# Antibody Fv design against an Anopheles ribosomal protein domain

The target is the ribosomal protein eL8/eL30/eS12/Gadd45 domain-containing protein from Anopheles.

Target sequence: MTEEVNPKAYPLADQALTSKIMTLIQQAVNYKQLRRGANEATKTLNRGLSEFIVMAADAEPIEIILHLPLLCEDKNVPYVFVRSKQALGRACGVSRPIVACSVTIDEGSQLKSQIVSIQQEIERLLV

Starting Fv, with VH and VL each numbered sequentially: VH: QVQLQQSGAELMKPGASVKISCKATGYTFKDYIMEWVKQRPGHGLEWIGEILPSEDLIHYNEKFKGKATFTADKSSNTAYMQLSSLTSEDSAVYYCARDNFPEIMGIDYWGQGTSVTVSS VL: DIKMTQSPSSMYASLGERVTITCKASQDIDDYVNWFQQKPGKSPKTLIYRASNLLDGVPSRFSGSGSGQDYSLTISSLEYEDMGIYYCLQLEEAPFTFGSGTKLEIK

Backbone model:
Amino acid sequence: MTEEVNPKAYPLADQALTSKIMTLIQQAVNYKQLRRGANEATKTLNRGLSEFIVMAADAEPIEIILHLPLLCEDKNVPYVFVRSKQALGRACGVSRPIVACSVTIDEGSQLKSQIVSIQQEIERLLV
Amino acid sequence: QVQLQQSGAELMKPGASVKISCKATGYTFKDYIMEWVKQRPGHGLEWIGEILPSEDLIHYNEKFKGKATFTADKSSNTAYMQLSSLTSEDSAVYYCARDNFPEIMGIDYWGQGTSVTVSS
Amino acid sequence: DIKMTQSPSSMYASLGERVTITCKASQDIDDYVNWFQQKPGKSPKTLIYRASNLLDGVPSRFSGSGSGQDYSLTISSLEYEDMGIYYCLQLEEAPFTFGSGTKLEIK
């Protein structure tokens, strides 16, 4: 029923990309390559430590995270929205909703090929 | 009328695998998390992990990685947990439970339990 | 991992008595606590979600309270059917963890 998404949540990942993103986020938590929260995401962007940013389209109000797309564009960091803050929270390993998170840079990461693949898919959405 | 119906008791040999089913009725199966929980006498309750079928989100307690495997069949509204390489330490009652994370962010309904006994 | 320390491990109480069971978390869990009742041979039954919210169909004599690291389940007037084992569960951060349980018996 609630298939409507805030039009400001651009770009929005489709179901296939969302599943890939959620799987990577779970792995990134285990590798200590994930920062959860809008404030933490902002910090990683300002410090040049972010591989990409994920945001929740159902953040209320969405304006609390809309500085992140602008900062990502300024820093040339890929960013994408997923539909559900509750699902994003669970991918991050917590029950509380998470409205934004950052997958962080680690030079020796075993996740690098997956990160690059997702970055490329996100960049195709941003045209 | 949420109902979680688990498969029946299993008597298993060491080294075998078992697959426990949890059939859900009375709600939109794919949109809720299914939690899996282990209970051994004298050891209380242990969280094994969870699956959210709509997002293909699977989260294992590290203690059970390699032991437990979750799947879900959205067409039959059934969640599955497979336990591999069974030992006597796997003898327990296993529960599925619905986590209503969209509304209450907590477990609200439990299956009746599936007893697994691993013979020596 | 967040440890849930539940007390007491067992207790005896009289019919009509007020009973309080506590759980202490090793860190702030922001009210993400469930409380369950389990009778012998039965599956757990959810009583409370998010620390203080009574699940529909649970008798009003049950209540939950607390915040931060310290949470309680209270039965205002004990009835015979309330015998069983009570568990708390934190759902703040995976791996989700249960308290060790409180066995409640009527003397």

All structures and effects on binding described here are computational predictions, not experimental measurements.

## VL loops and VH CDR-H1

The VL Y32E/E92K design ranks lower than the starting Fv, which remains the parent. The mutations replace an aromatic ring in CDR-L1 with an acid and reverse a charge in CDR-L3. Neither Fv can be placed reliably on the target, so contacts offer no explanation.

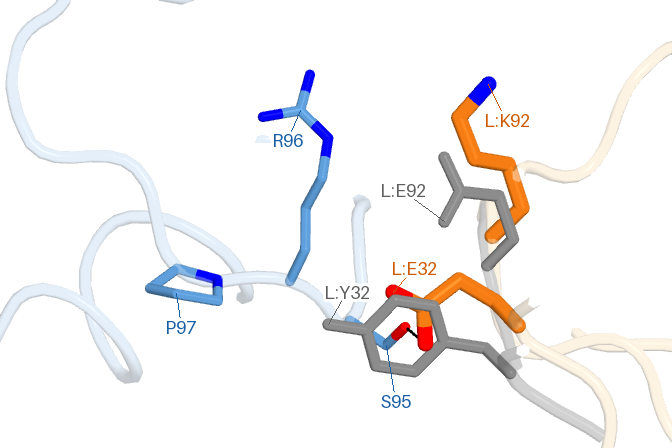
VL Y32E/E92K with target S95, R96 and P97; in the close-ups, old side chains are gray, new ones orange and target residues blue. Only one of the repeated predictions is pictured each time, with dashes for its possible hydrogen bonds; the description keeps to bonds found in a majority of the models.

Combining VH I33T with VL Y32R also ranks lower. A hydrophobic CDR-H1 side chain becomes smaller and polar, while the CDR-L1 tyrosine gives way to a positive charge. The binding geometry is still uncertain, and the two effects cannot be separated.

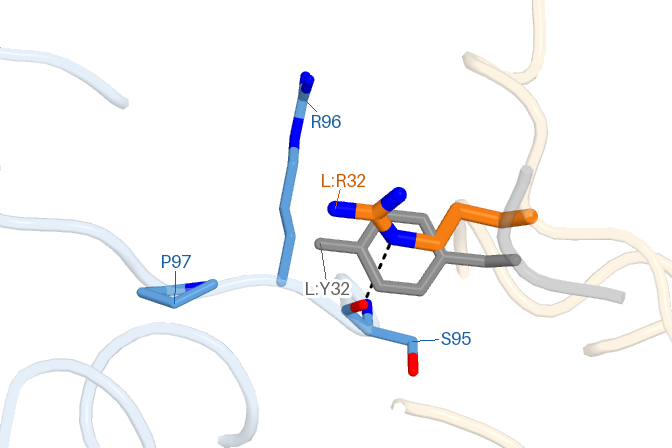
VL Y32R with target S95, R96 and P97.

VL E93W ranks lower than the parent. Exchanging this CDR-L3 acid for a bulky aromatic group leaves the complex poorly defined, with no structural account of the decline.

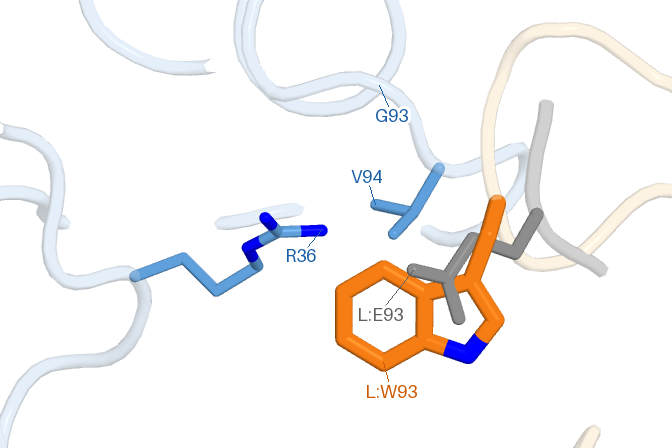
VL E93W with target R36, G93 and V94.

## CDR-H3 and the target surface from Q86 to R96

VH M105Q ranks higher and becomes the parent. The Fv now adopts a well-defined position on the target, with the CDR-H3 glutamine just grazing target Q86 and S95. An amide may suit these polar neighbours better than methionine does, although such marginal contacts hardly explain the gain.

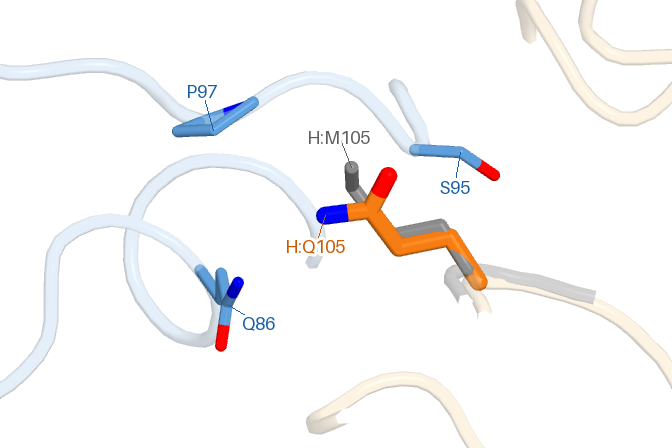
VH M105Q with target Q86, S95 and P97.

With VH E50Y, the design ranks far lower. In the parent, this CDR-H2 glutamate forms a salt bridge with target R90, which lies in a helix. The tyrosine variant has no dependable placement, plausibly because it loses that charge pairing.

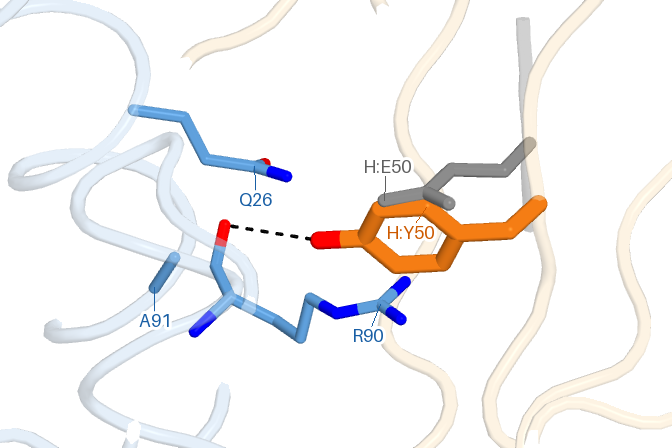
VH E50Y with target Q26, R90 and A91.

The VL Y32M design ranks lower. The parent's tyrosine lies against target loop residues S95 and R96, whereas methionine leaves the whole arrangement uncertain. A flat aromatic side chain may support this loop better than a flexible one, a reading consistent with the earlier designs carrying glutamate or arginine here.

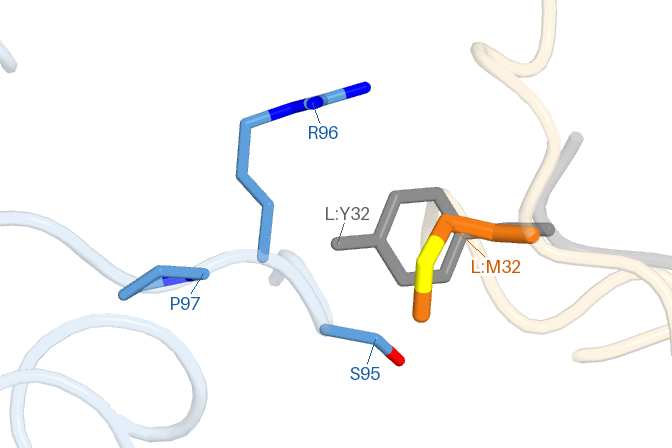
VL Y32M with target S95, R96 and P97.

Together, VH P102I and VL L91N rank far higher, and both are carried forward. The contacts do not reveal why: VH residue 102 only brushes target Q86 in either form, and VL residue 91 keeps its backbone hydrogen bond to target S95. Removing proline could relax CDR-H3, and asparagine could alter how CDR-L3 sits, but neither mutation can be credited alone.

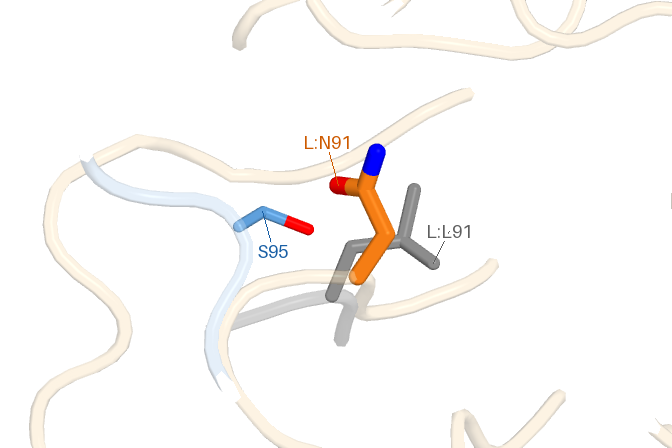
VL L91N with target S95.

## CDR-H2 and CDR-L3 across the target helices and loop

VH L57H ranks lower than the new parent. Leucine spans two target helices, contacting Q26 on one and R90 and A91 on the other, while histidine retains only the R90 contact. A branched aliphatic side chain appears to fill this space better than a polar ring.

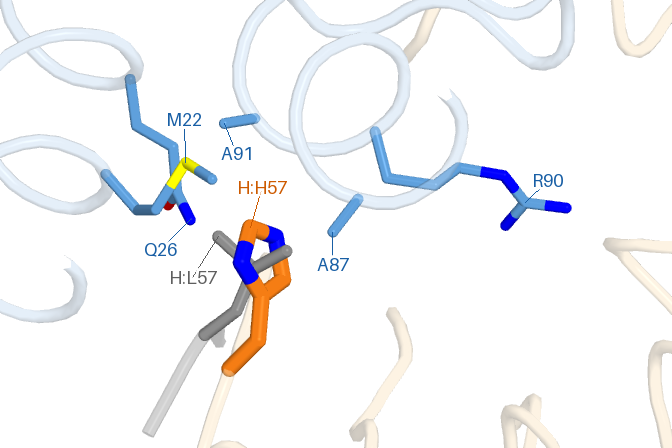
VH L57H with target M22, Q26, A87, R90 and A91.

Pairing VH I33Y with VL E93R gives a design that ranks lower. Tyrosine still meets target R90 and arginine still meets target V94, but the added positive charge sits near target R36 and R96. VH L57 also loses contact with target Q26 and R90. Charge repulsion, displacement by the larger ring, or both could be responsible.

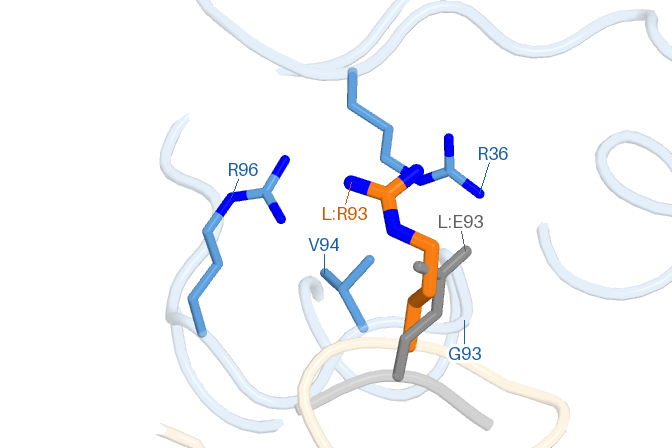
VL E93R with target R36, G93, V94 and R96.

The design carrying VH E55V and VL E93M ranks higher and takes over as parent. Valine preserves the backbone hydrogen bond to target S19 and adds packing against T18 and M22 on the same helix. The VL methionine rests against target V94, as glutamate did. The added nonpolar contact in CDR-H2 is a plausible contributor, though the pair does not isolate it.

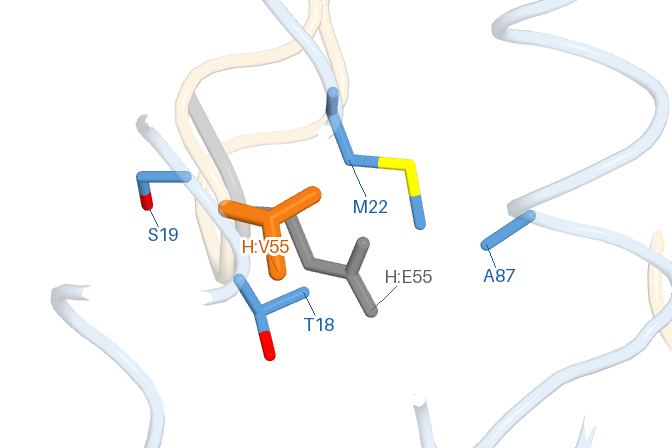
VH E55V with target T18, S19, M22 and A87.

VH L57I with VL F96L ranks far lower. Isoleucine keeps the leucine's contacts and also reaches target M22 and A87, while VH D56 and H59 gain contact with target S19 and A91, respectively. In CDR-L3, however, the phenylalanine that lay against target R90 becomes a leucine with no persistent partner on the target. Losing the ring may outweigh all the added packing, although a cost from isoleucine cannot be excluded.

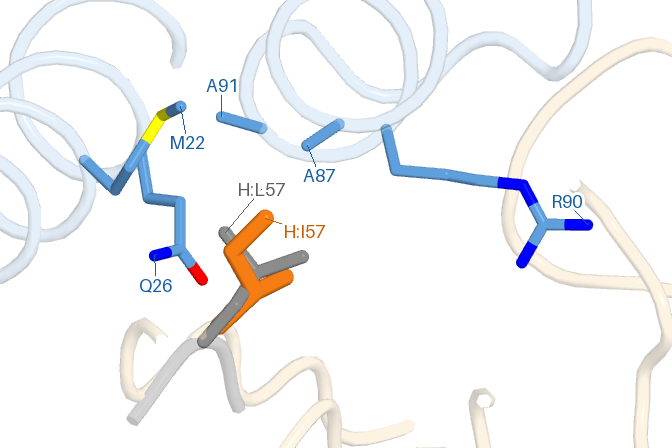
VH L57I with target M22, Q26, A87, R90 and A91.

## CDR-L1

VL D31G ranks about level with the parent and is not retained. Neither aspartate nor glycine engages the target consistently, which probably explains why removing the side chain matters so little.

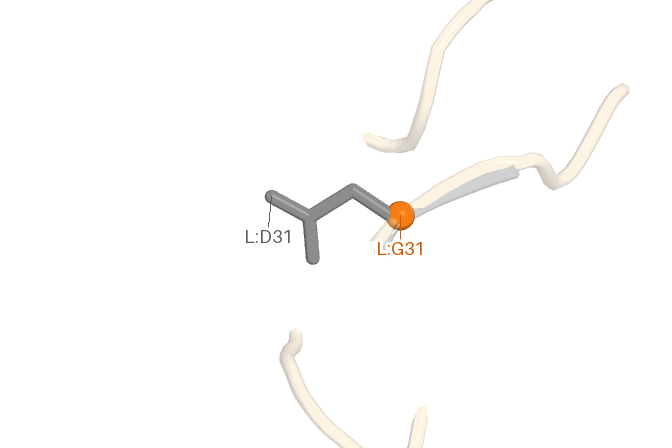
VL D31G, with no target residue near enough to be drawn.

## Around target R90 and G93

The VH E50L/I58R design ranks far lower. Leucine cannot form the salt bridge and scarcely reaches target R90, and the backbone hydrogen bond from VH residue 58 to target Q26 fades to a glancing contact. Packing is also lost between VH L57 and target Q26, and between VL F96 and target R90. The result fits a need for the acid at VH 50, but I58R may share the responsibility.

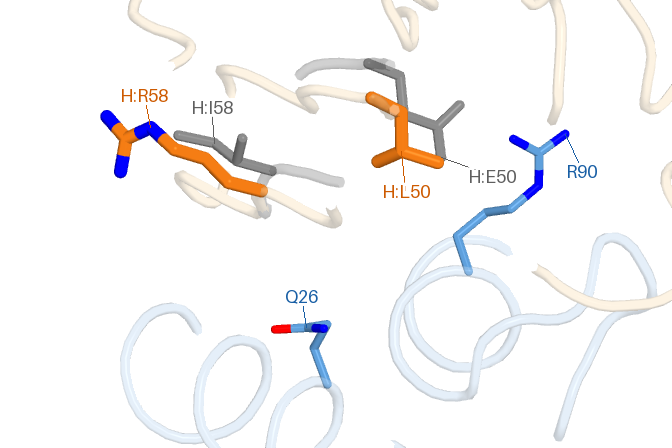
VH E50L/I58R with target Q26 and R90.

On its own, VH I33Q ranks far lower. Both side chains lie against target R90, so the contacts alone do not account for the drop. A compact hydrophobic residue may enclose the arginine better, which would also fit the earlier paired designs with threonine or tyrosine here.

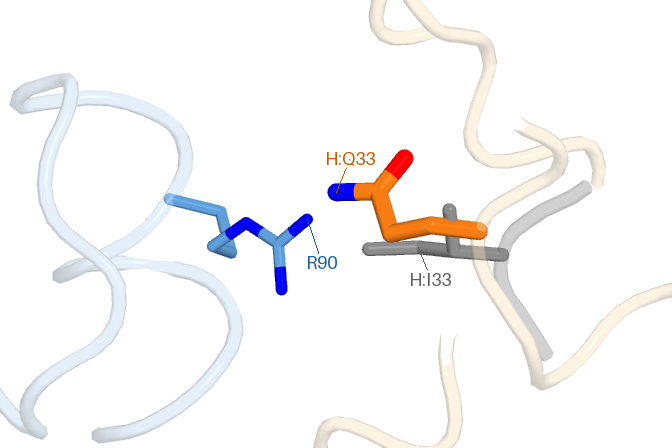
VH I33Q with target R90.

VH E50R ranks far lower than the parent. A positive side chain replaces the acid that paired with target R90, and the Fv no longer settles into a reliable orientation. Repulsion may contribute, but the tyrosine, leucine and arginine designs all lack the carboxylate, making its loss the simplest common explanation.

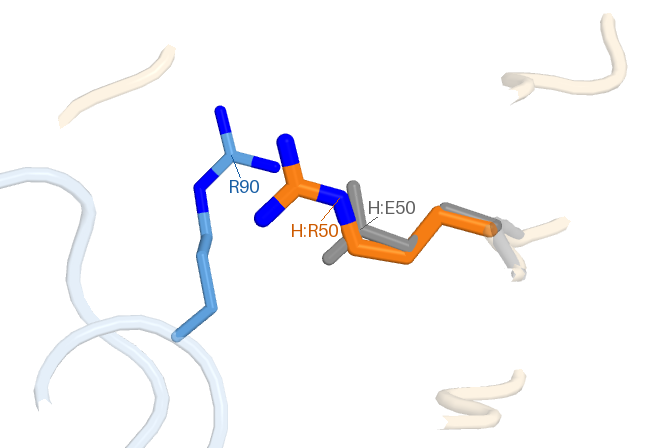
VH E50R, overlaid on the parent's pose, with target R90.

With VL A94I, the design ranks higher and becomes the parent. The main-chain hydrogen bond between this CDR-L3 residue and target G93 persists, and isoleucine now packs against that glycine too. Because glycine has no side chain, a larger nonpolar group can plausibly cover backbone surface that alanine leaves open. Contacts around target R90 also shift, with VH E50 gaining packing and VH F101 losing it.

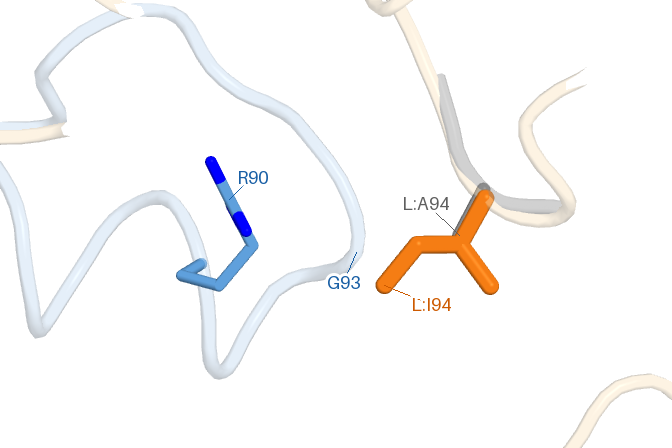
VL A94I with target R90 and G93.

The VH D99K design ranks far lower. The CDR-H3 aspartate forms a salt bridge with target R90, whereas lysine puts a positive charge beside it. The bridge from VH E35 to target R90 disappears as well, suggesting that one charge reversal disturbs the wider acidic cluster.

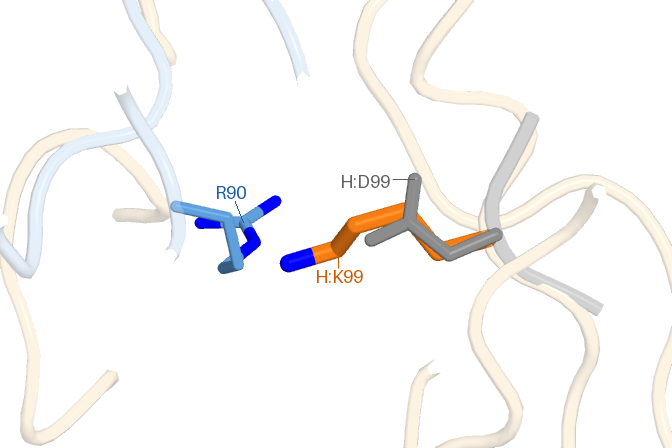
VH D99K with target R90.

## The whole interface

The best design carries VH E55V/P102I/M105Q and VL L91N/E93M/A94I. It ranks far higher than the starting Fv, and its interface is predicted with confidence.

Final Fv: VH: QVQLQQSGAELMKPGASVKISCKATGYTFKDYIMEWVKQRPGHGLEWIGEILPSVDLIHYNEKFKGKATFTADKSSNTAYMQLSSLTSEDSAVYYCARDNFIEIQGIDYWGQGTSVTVSS VL: DIKMTQSPSSMYASLGERVTITCKASQDIDDYVNWFQQKPGKSPKTLIYRASNLLDGVPSRFSGSGSGQDYSLTISSLEYEDMGIYYCLQNEMIPFTFGSGTKLEIK

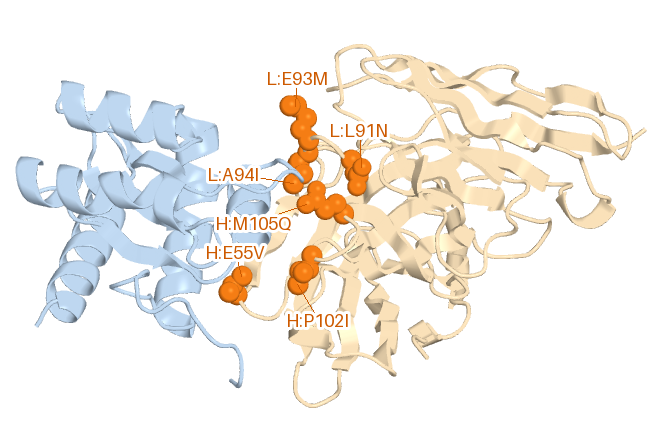
The final complex, with the target pale blue, the Fv pale orange and side chains that differ from the start shown as orange spheres.

The predictions favor a binder built around target R90. Acids at VH E35, E50 and D99 pair with its charge, while aliphatic VH I33 and L57 and aromatic VL F96 enclose it. VH H59 adds packing and a hydrogen bond to its backbone, and VH F101 covers nearby target Q86 and A87.

Along the target helix from Q15 to Q26, the favored CDR-H2 combines backbone hydrogen bonds at VH S54, V55 and I58 with nonpolar side chains at VH 55 and 57. The target loop is held by backbone hydrogen bonds at VL N91, E92 and I94. Here the predictions favor tyrosine at VL 32 and the larger nonpolar isoleucine at VL 94, with VL E92 supplying an acid for target R96. At the margin, glutamine is preferred to methionine at VH 105. VH I102 with VL N91, and VH V55 with VL M93, are supported only as pairs.

For predicted binding, the clearest changes to avoid are removing or reversing the charges facing target R90, introducing polar side chains at VH 33 or 57, and replacing the ring at VL 32. Tryptophan at VL 93 is disfavored in the starting Fv. Paired mutations also argue, less directly, against losing the ring at VL 96 or placing positive charge near target R36 and R96. Extra contacts elsewhere do not appear to compensate for weakening the pocket around target R90.